# Interface mutations in a minibinder against a bacterial plasmid stabilization protein

An arginine on a surface loop, with a second arginine two residues along, is the most distinctive residue of this site on the target, a bacterial plasmid stabilization protein. The site also includes loop prolines and leucines, short strands, and a helix bearing a tyrosine and a lysine. The starting design is a 93-residue minibinder that meets this surface mainly through helices 3 and 4.

Target sequence: MTRLVYRAAARRALAEIAAHIARESGSRSVAENFVDRLVAYCEKLASLPGLLGRPRPELGRDYRSIPFGNYVILLRYADQDGPRSGIYIVHIIHGARDIEAVSEPFDRDPDA

Starting design: SYVKKFFSKLEEAVENKDIEGLKKFKNKISKAKDKADSDLIQEWASASEAFVELLIAELEKGDQEKALKIVKELAEIADEDDTDEFAKLVLSQ

The two are predicted to dock like this:
Amino acid sequence: MTRLVYRAAARRALAEIAAHIARESGSRSVAENFVDRLVAYCEKLASLPGLLGRPRPELGRDYRSIPFGNYVILLRYADQDGPRSGIYIVHIIHGARDIEAVSEPFDRDPDA
Amino acid sequence: SYVKKFFSKLEEAVENKDIEGLKKFKNKISKAKDKADSDLIQEWASASEAFVELLIAELEKGDQEKALKIVKELAEIADEDDTDEFAKLVLSQ
């Protein structure tokens, strides 16, 4: 079973996205629905075999990015075929901004 | 919707073990990427190319059932409203 872990930057991004949508829509329920769909998408990615998304070798060998709506999910595959096999959601960024410029070092933030 | 048609063409190709068709579809994605006028559409194109490469690789290993599972499950959660412009561009190639 593939593990799904959200890093601190991704957890902060989810909270900020929810807050933004709630403000813009005037509805907490609209915000919750979007975040629920995004989380369900990440869970589906973790359940599927293979390496999905655009390779991001500038960040490291196992890094990839996948769009969802107007957001880009930055993820890393870890320990493929091992007992700790999993996907780390490293960040979630609005639009296709320069991911390297907005990403925090992943080695220093294993699960804050 | 164009997103549903996009995934339906991939599913049909996988069902028929049509590796050549998948390669042609990947070429259409590449052409759409060259014509895209936004970085976000280029992200969709690049992710889609990698996805088609995965499907081809699974078929080449003889694992049609796995390839079909992947395409069907991803199609079920595709966000049609946000990706339809990209899908339309690919299908027009």

Each design adds one binder mutation to the reference, meaning the best design so far, and is compared with it. All structures and outcomes come from computational prediction of the interface, and none has been confirmed by experiment.

## 1. L40I

The mutation L40I replaces a leucine in binder helix 3 that rests against target N70. Computed binding goes up, and this design becomes the reference. The isoleucine keeps that contact and also reaches target G95. Binder W44 gains a hydrogen bond to the target G69 backbone and binder A47 meets target P67, while binder L54 leaves target G50. Branching closer to the backbone may seat the helix more favorably against these loops.

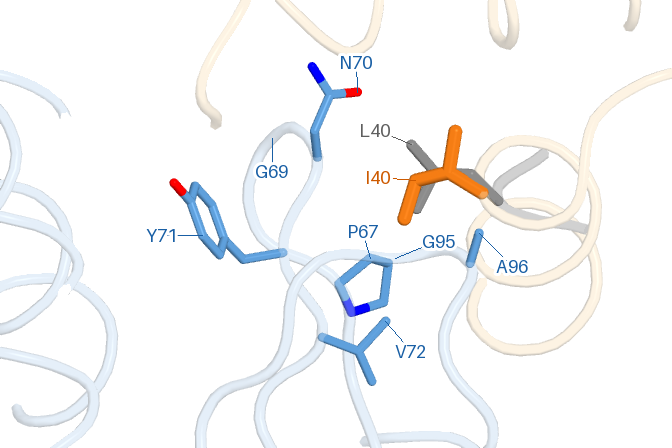
L40I near target N70 and G95, with the old side chain in gray, the new one in orange and target residues in blue. These views use one predicted model apiece and draw its polar contacts as dashes; the text counts only contacts that most of the models share.

## 2. E43D

Binder E43, in helix 3, forms salt bridges with target R54 and R56, and E43D shortens it by one methylene group. Computed binding goes down sharply, and no reliable pose emerges. Since the charge is unchanged, the length of glutamate probably matters.

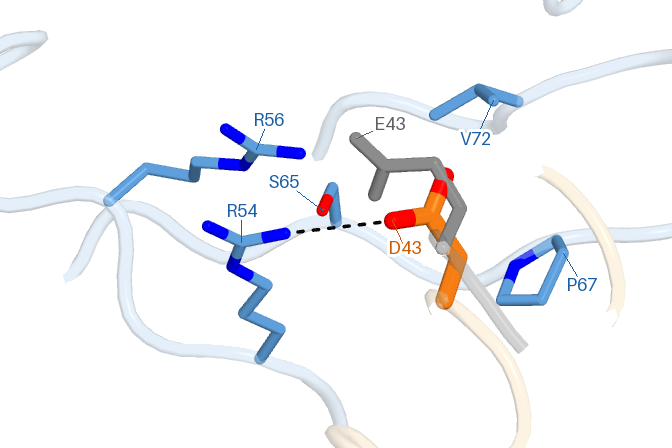
E43D with target R54, R56, S65 and P67.

## 3. I77E

I77E puts an acid in binder helix 4, where isoleucine lies against target A40, Y41 and K44. Computed binding goes far down, and the binder cannot be placed with confidence. Despite the nearby lysine, this patch seems to favor nonpolar contact, perhaps because a carboxylate is costly to remove from water.

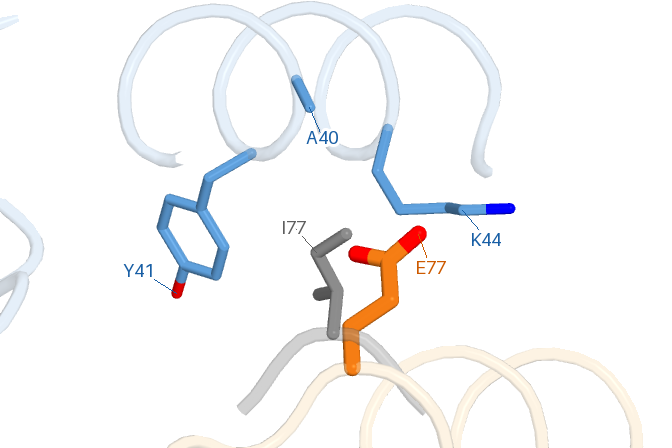
I77E laid onto the reference pose, beside target A40, Y41 and K44.

## 4. E43Y

E43Y exchanges the glutamate paired with target R54 and R56 for a neutral aromatic residue. Computed binding goes down steeply, leaving the arrangement of the complex uncertain. Tyrosine can stack on arginine, but it cannot form a salt bridge and may be too bulky here.

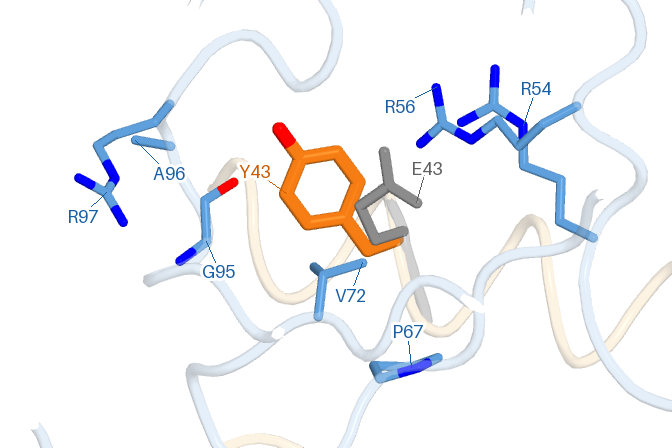
E43Y superimposed on the reference pose, with target R54, R56 and P67.

## 5. I40R

I40R places a long, positive side chain where isoleucine touches target N70 and G95. Computed binding goes down by a wide margin. The arginine retains only the N70 contact. Binder W44 loses both its contact with target F68 and its hydrogen bond to target G69, and binder A47 trades target P67 for G53. The arginine appears to unsettle the neighboring turns of helix 3.

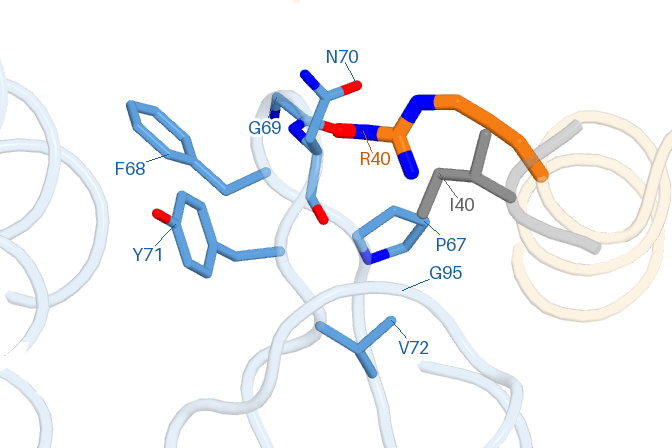
I40R among target F68, G69, N70 and G95.

## 6. E73V

In helix 4, binder E73 lies along target K44 and L48 and forms a salt bridge with the lysine. With E73V, computed binding goes down. Valine touches both residues but cannot pair with the charge, which is a likely cause. Binder F51 also loses contact with target L52.

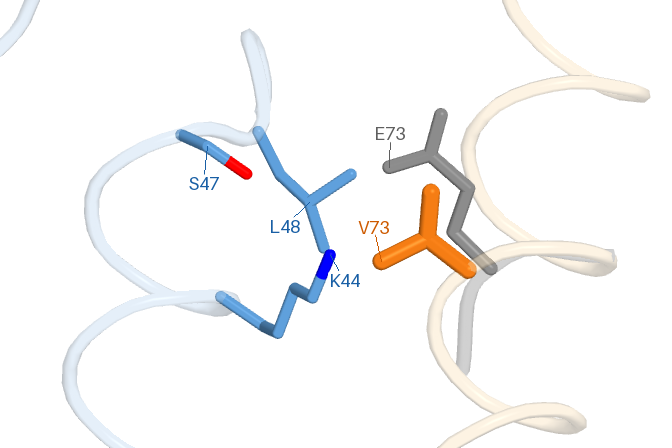
E73V opposite target K44, S47 and L48.

## 7. D82N

D82N turns an acid into an amide in binder helix 5, at a position touching target G69. Computed binding is essentially unchanged, and the mutation is not carried forward. Asparagine makes the same contact, suggesting that the charge contributes little.

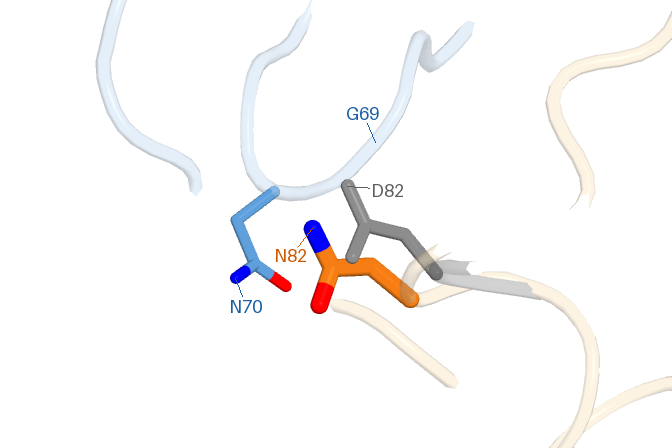
D82N beside target G69 and N70.

## 8. I77K

I77K substitutes lysine for the isoleucine that covers target A40, Y41 and K44. Computed binding goes down. Only the Y41 contact remains. The lysine's methylene groups may preserve some nonpolar packing, while its charge is probably unwelcome beside target K44.

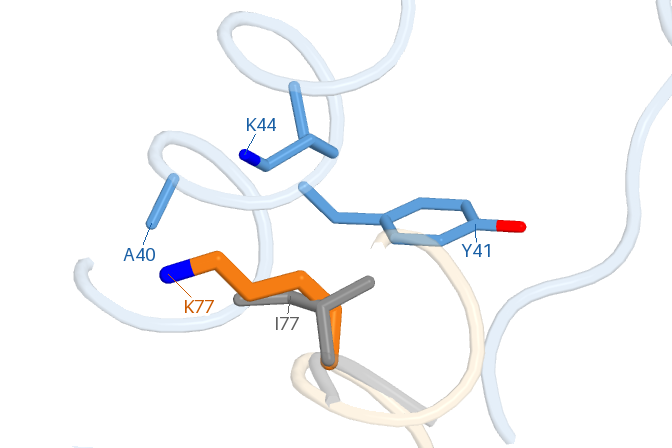
I77K facing target A40, Y41 and K44.

## 9. E73D

E73D shortens the acid that touches target L48 and pairs with target K44. In this design, computed binding goes down. Aspartate stays against both residues but forms no salt bridge, and binder F51 again parts from target L52. Negative charge alone seems insufficient without the reach of glutamate.

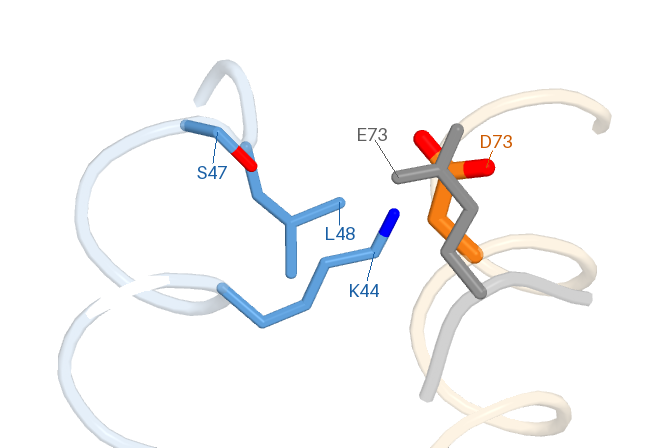
E73D with target K44, S47 and L48.

## 10. I77R

I77R brings arginine to the isoleucine's place against target A40, Y41 and K44. Computed binding goes down markedly, with no dependable model of the complex. All three charged replacements fall below isoleucine, which suggests a preference for nonpolar packing. Contacts cannot show why arginine fares worse than lysine.

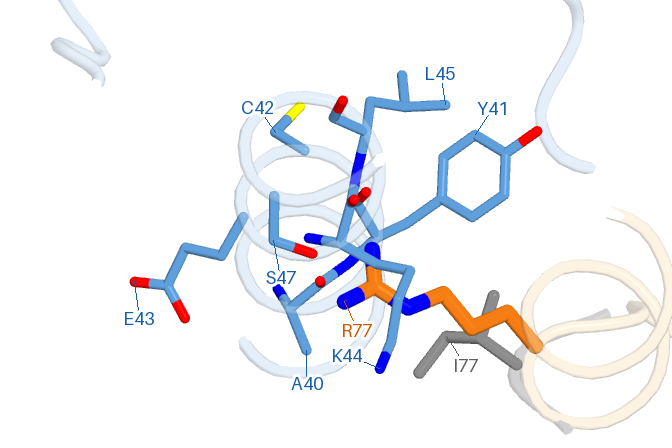
I77R overlaid on the reference pose, near target A40, Y41 and K44.

## 11. F51V

Binder F51 extends from helix 3 to target L52, and F51V replaces its ring with a small branched group. Computed binding goes down substantially. Valine only grazes the leucine, and binder A47 loses target P67. Hydrophobic character apparently needs to come with enough bulk to span the gap.

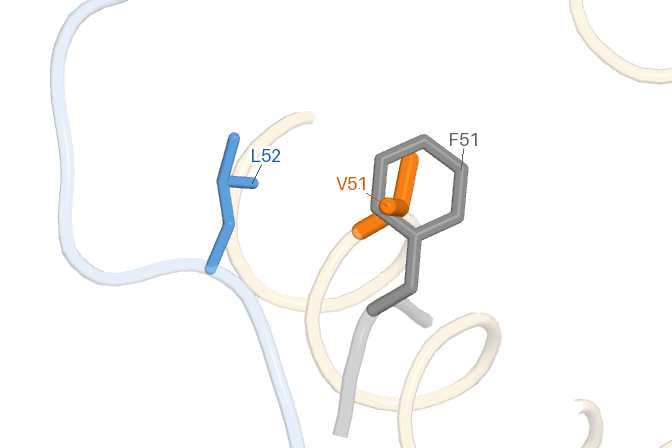
F51V next to target L52.

## 12. E73L

E73L puts leucine in place of the glutamate that contacts target L48 and forms a salt bridge with target K44. Computed binding goes down sharply. Leucine keeps the L48 contact but loses the lysine altogether. Valine and aspartate both still touch that lysine, which may explain their smaller penalties.

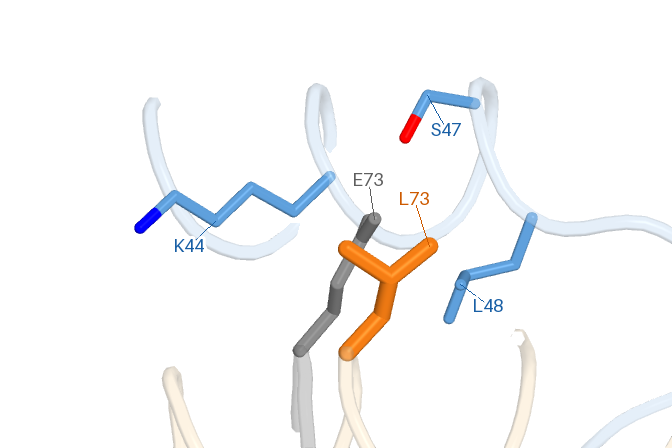
E73L alongside target K44, S47 and L48.

## 13. W44Y

Binder W44, in helix 3, rests on target P67 and F68 and hydrogen-bonds to the target G69 backbone. W44Y substitutes a smaller aromatic side chain. Computed binding goes up, and the reference now carries both L40I and W44Y.

Tyrosine keeps the proline contact and the hydrogen bond but gives up target F68. Binder E43 gains a contact with target A96, while binder A47 loses target P67. The smaller ring may fit this loop more comfortably while still supplying a flat face and a hydrogen-bonding group.

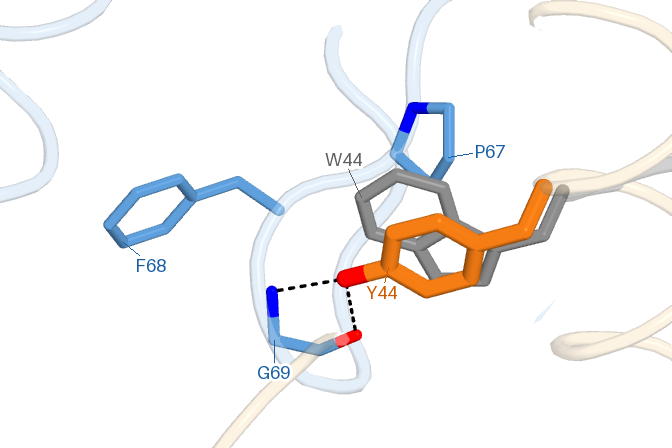
W44Y against target P67, F68 and G69.

## 14. E43L

In the new reference, binder E43 bridges target R54 and R56 and touches target P67 and A96. E43L makes this position nonpolar. Computed binding goes far down, and the prediction offers no trustworthy pose. As with tyrosine, the likely cost is leaving the two arginines without their acidic partner.

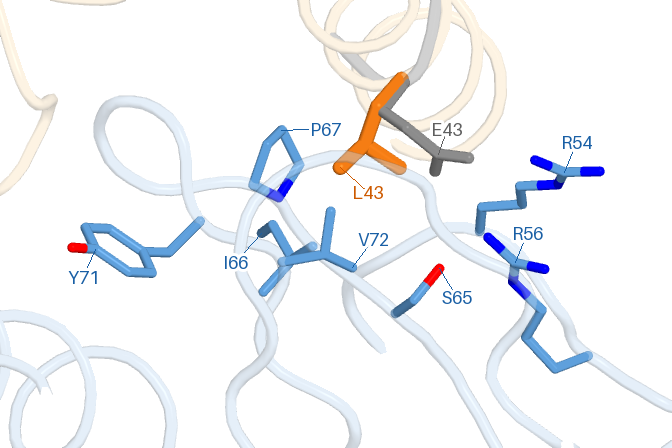
E43L placed onto the reference pose, with target R54, R56 and P67.

## 15. K69E

K69E reverses the charge of a lysine in binder helix 4 that leans on target P49. Computed binding goes down. Glutamate hardly reaches the proline, although binder E43 picks up a contact with target V72. Lysine's longer hydrocarbon stem probably suits the proline ring better, though an effect of charge cannot be excluded.

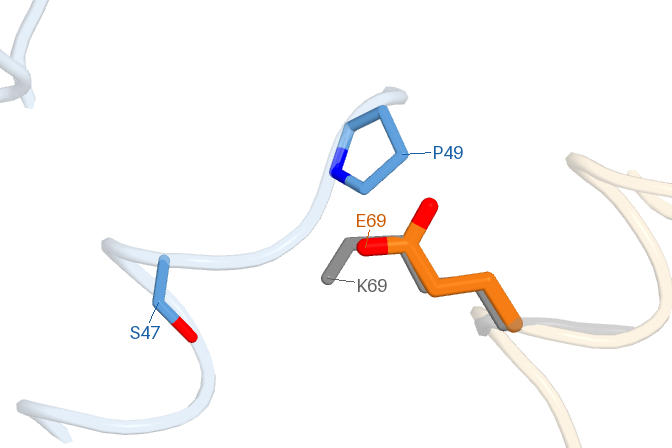
K69E near target S47 and P49.

## 16. Y44L

Y44L removes the aromatic side chain that sits on target P67 and hydrogen-bonds to the target G69 backbone. Computed binding goes down steeply. Leucine still touches the proline but cannot make the hydrogen bond. Binder K69 also leaves target P49, while binder I40 reaches target G95 and binder E43 hydrogen-bonds to target S65. Tryptophan and tyrosine both offer a ring and a polar group, so the loss of either feature could be responsible.

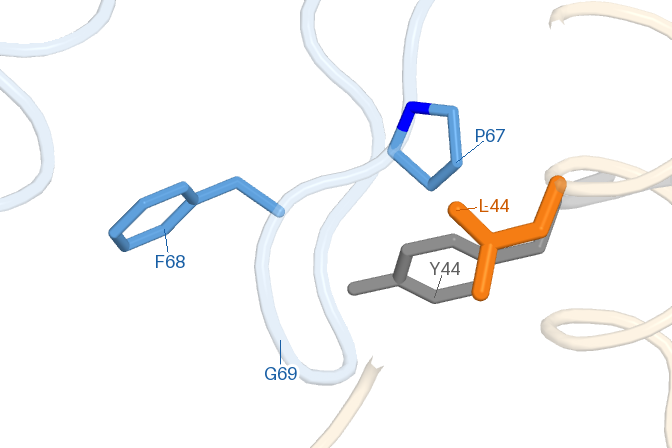
Y44L beside target P67, F68 and G69.

## 17. S46G

S46G deletes a small side chain in binder helix 3 that touches target R54. Computed binding holds about level, and the reference keeps its serine. Glycine makes only marginal contact with the arginine, and binder E43 gains a hydrogen bond to target S65. The serine contact may be minor, or the new bond may offset its loss.

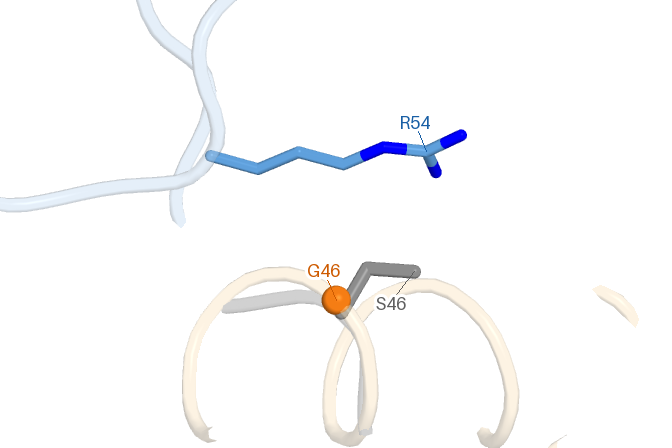
S46G with target R54.

## 18. E43D with Y44 present

E43D is now made in the tyrosine-containing reference, where the glutamate pairs with target R54 and R56 and contacts target P67 and A96. Computed binding again goes down by a large amount. Here aspartate retains both salt bridges and the proline contact, losing only target A96. That change does not readily explain so large a drop, although the shorter side chain may impose poorer salt-bridge geometry.

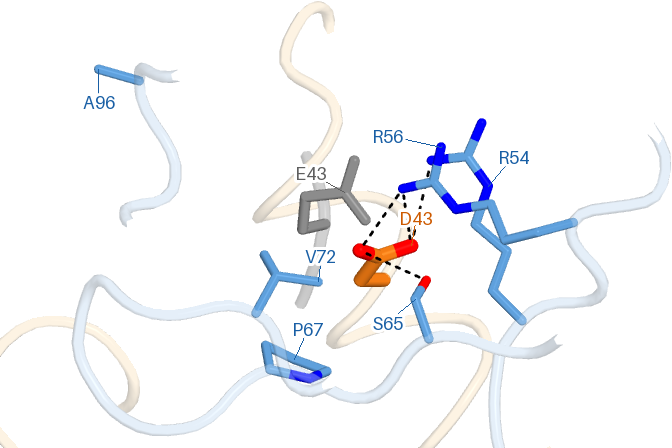
E43D among target R54, R56, P67 and A96.

## The best design and what the predictions favor

Design 13, carrying L40I and W44Y, is the best overall. Its computed binding is far above that of the starting design, and its interface is predicted with confidence.

Final design: SYVKKFFSKLEEAVENKDIEGLKKFKNKISKAKDKADSDIIQEYASASEAFVELLIAELEKGDQEKALKIVKELAEIADEDDTDEFAKLVLSQ

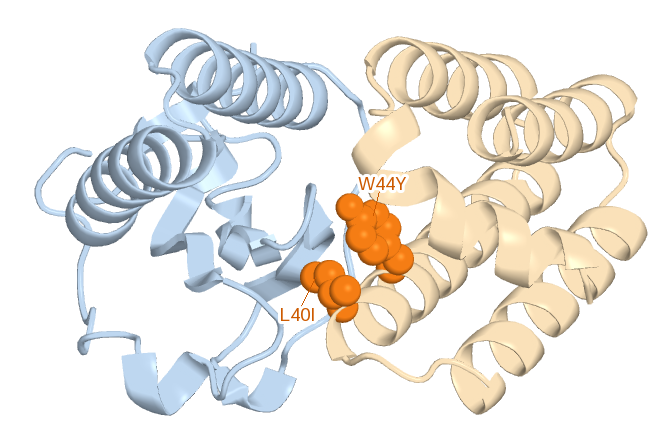
The final complex, with the target in pale blue, the binder in pale orange and the side chains changed by L40I and W44Y as orange spheres.

On binder helix 3, the predictions favor glutamate at position 43, facing target R54 and R56, where shorter, aromatic and aliphatic replacements all cost heavily. At position 44 they favor an aromatic residue that can lie on target P67 and hydrogen-bond to the target G69 backbone, with tyrosine ahead of tryptophan. Isoleucine is the best residue tried at position 40, beside target N70, and position 51 appears to need a large hydrophobic side chain to reach target L52.

On binder helix 4, they favor glutamate at position 73 for its salt bridge with target K44, nonpolar isoleucine at 77 against target Y41 and K44, and lysine over glutamate at 69 beside target P49. Binder positions 46 and 82 each tolerate the one mutation tried. In the final model, binder K66 and I70 also touch target P49, binder L74 meets target L48 and L52, and binder D79 pairs with target R37, but their contributions are untested.

The predictions argue against placing charge at binder position 77 or arginine at 40, shrinking the side chain at 51, removing the hydrogen-bonding ring at 44, and shortening or neutralizing the glutamates at 43 and 73. At both glutamates, predicted binding appears to depend on length as well as charge.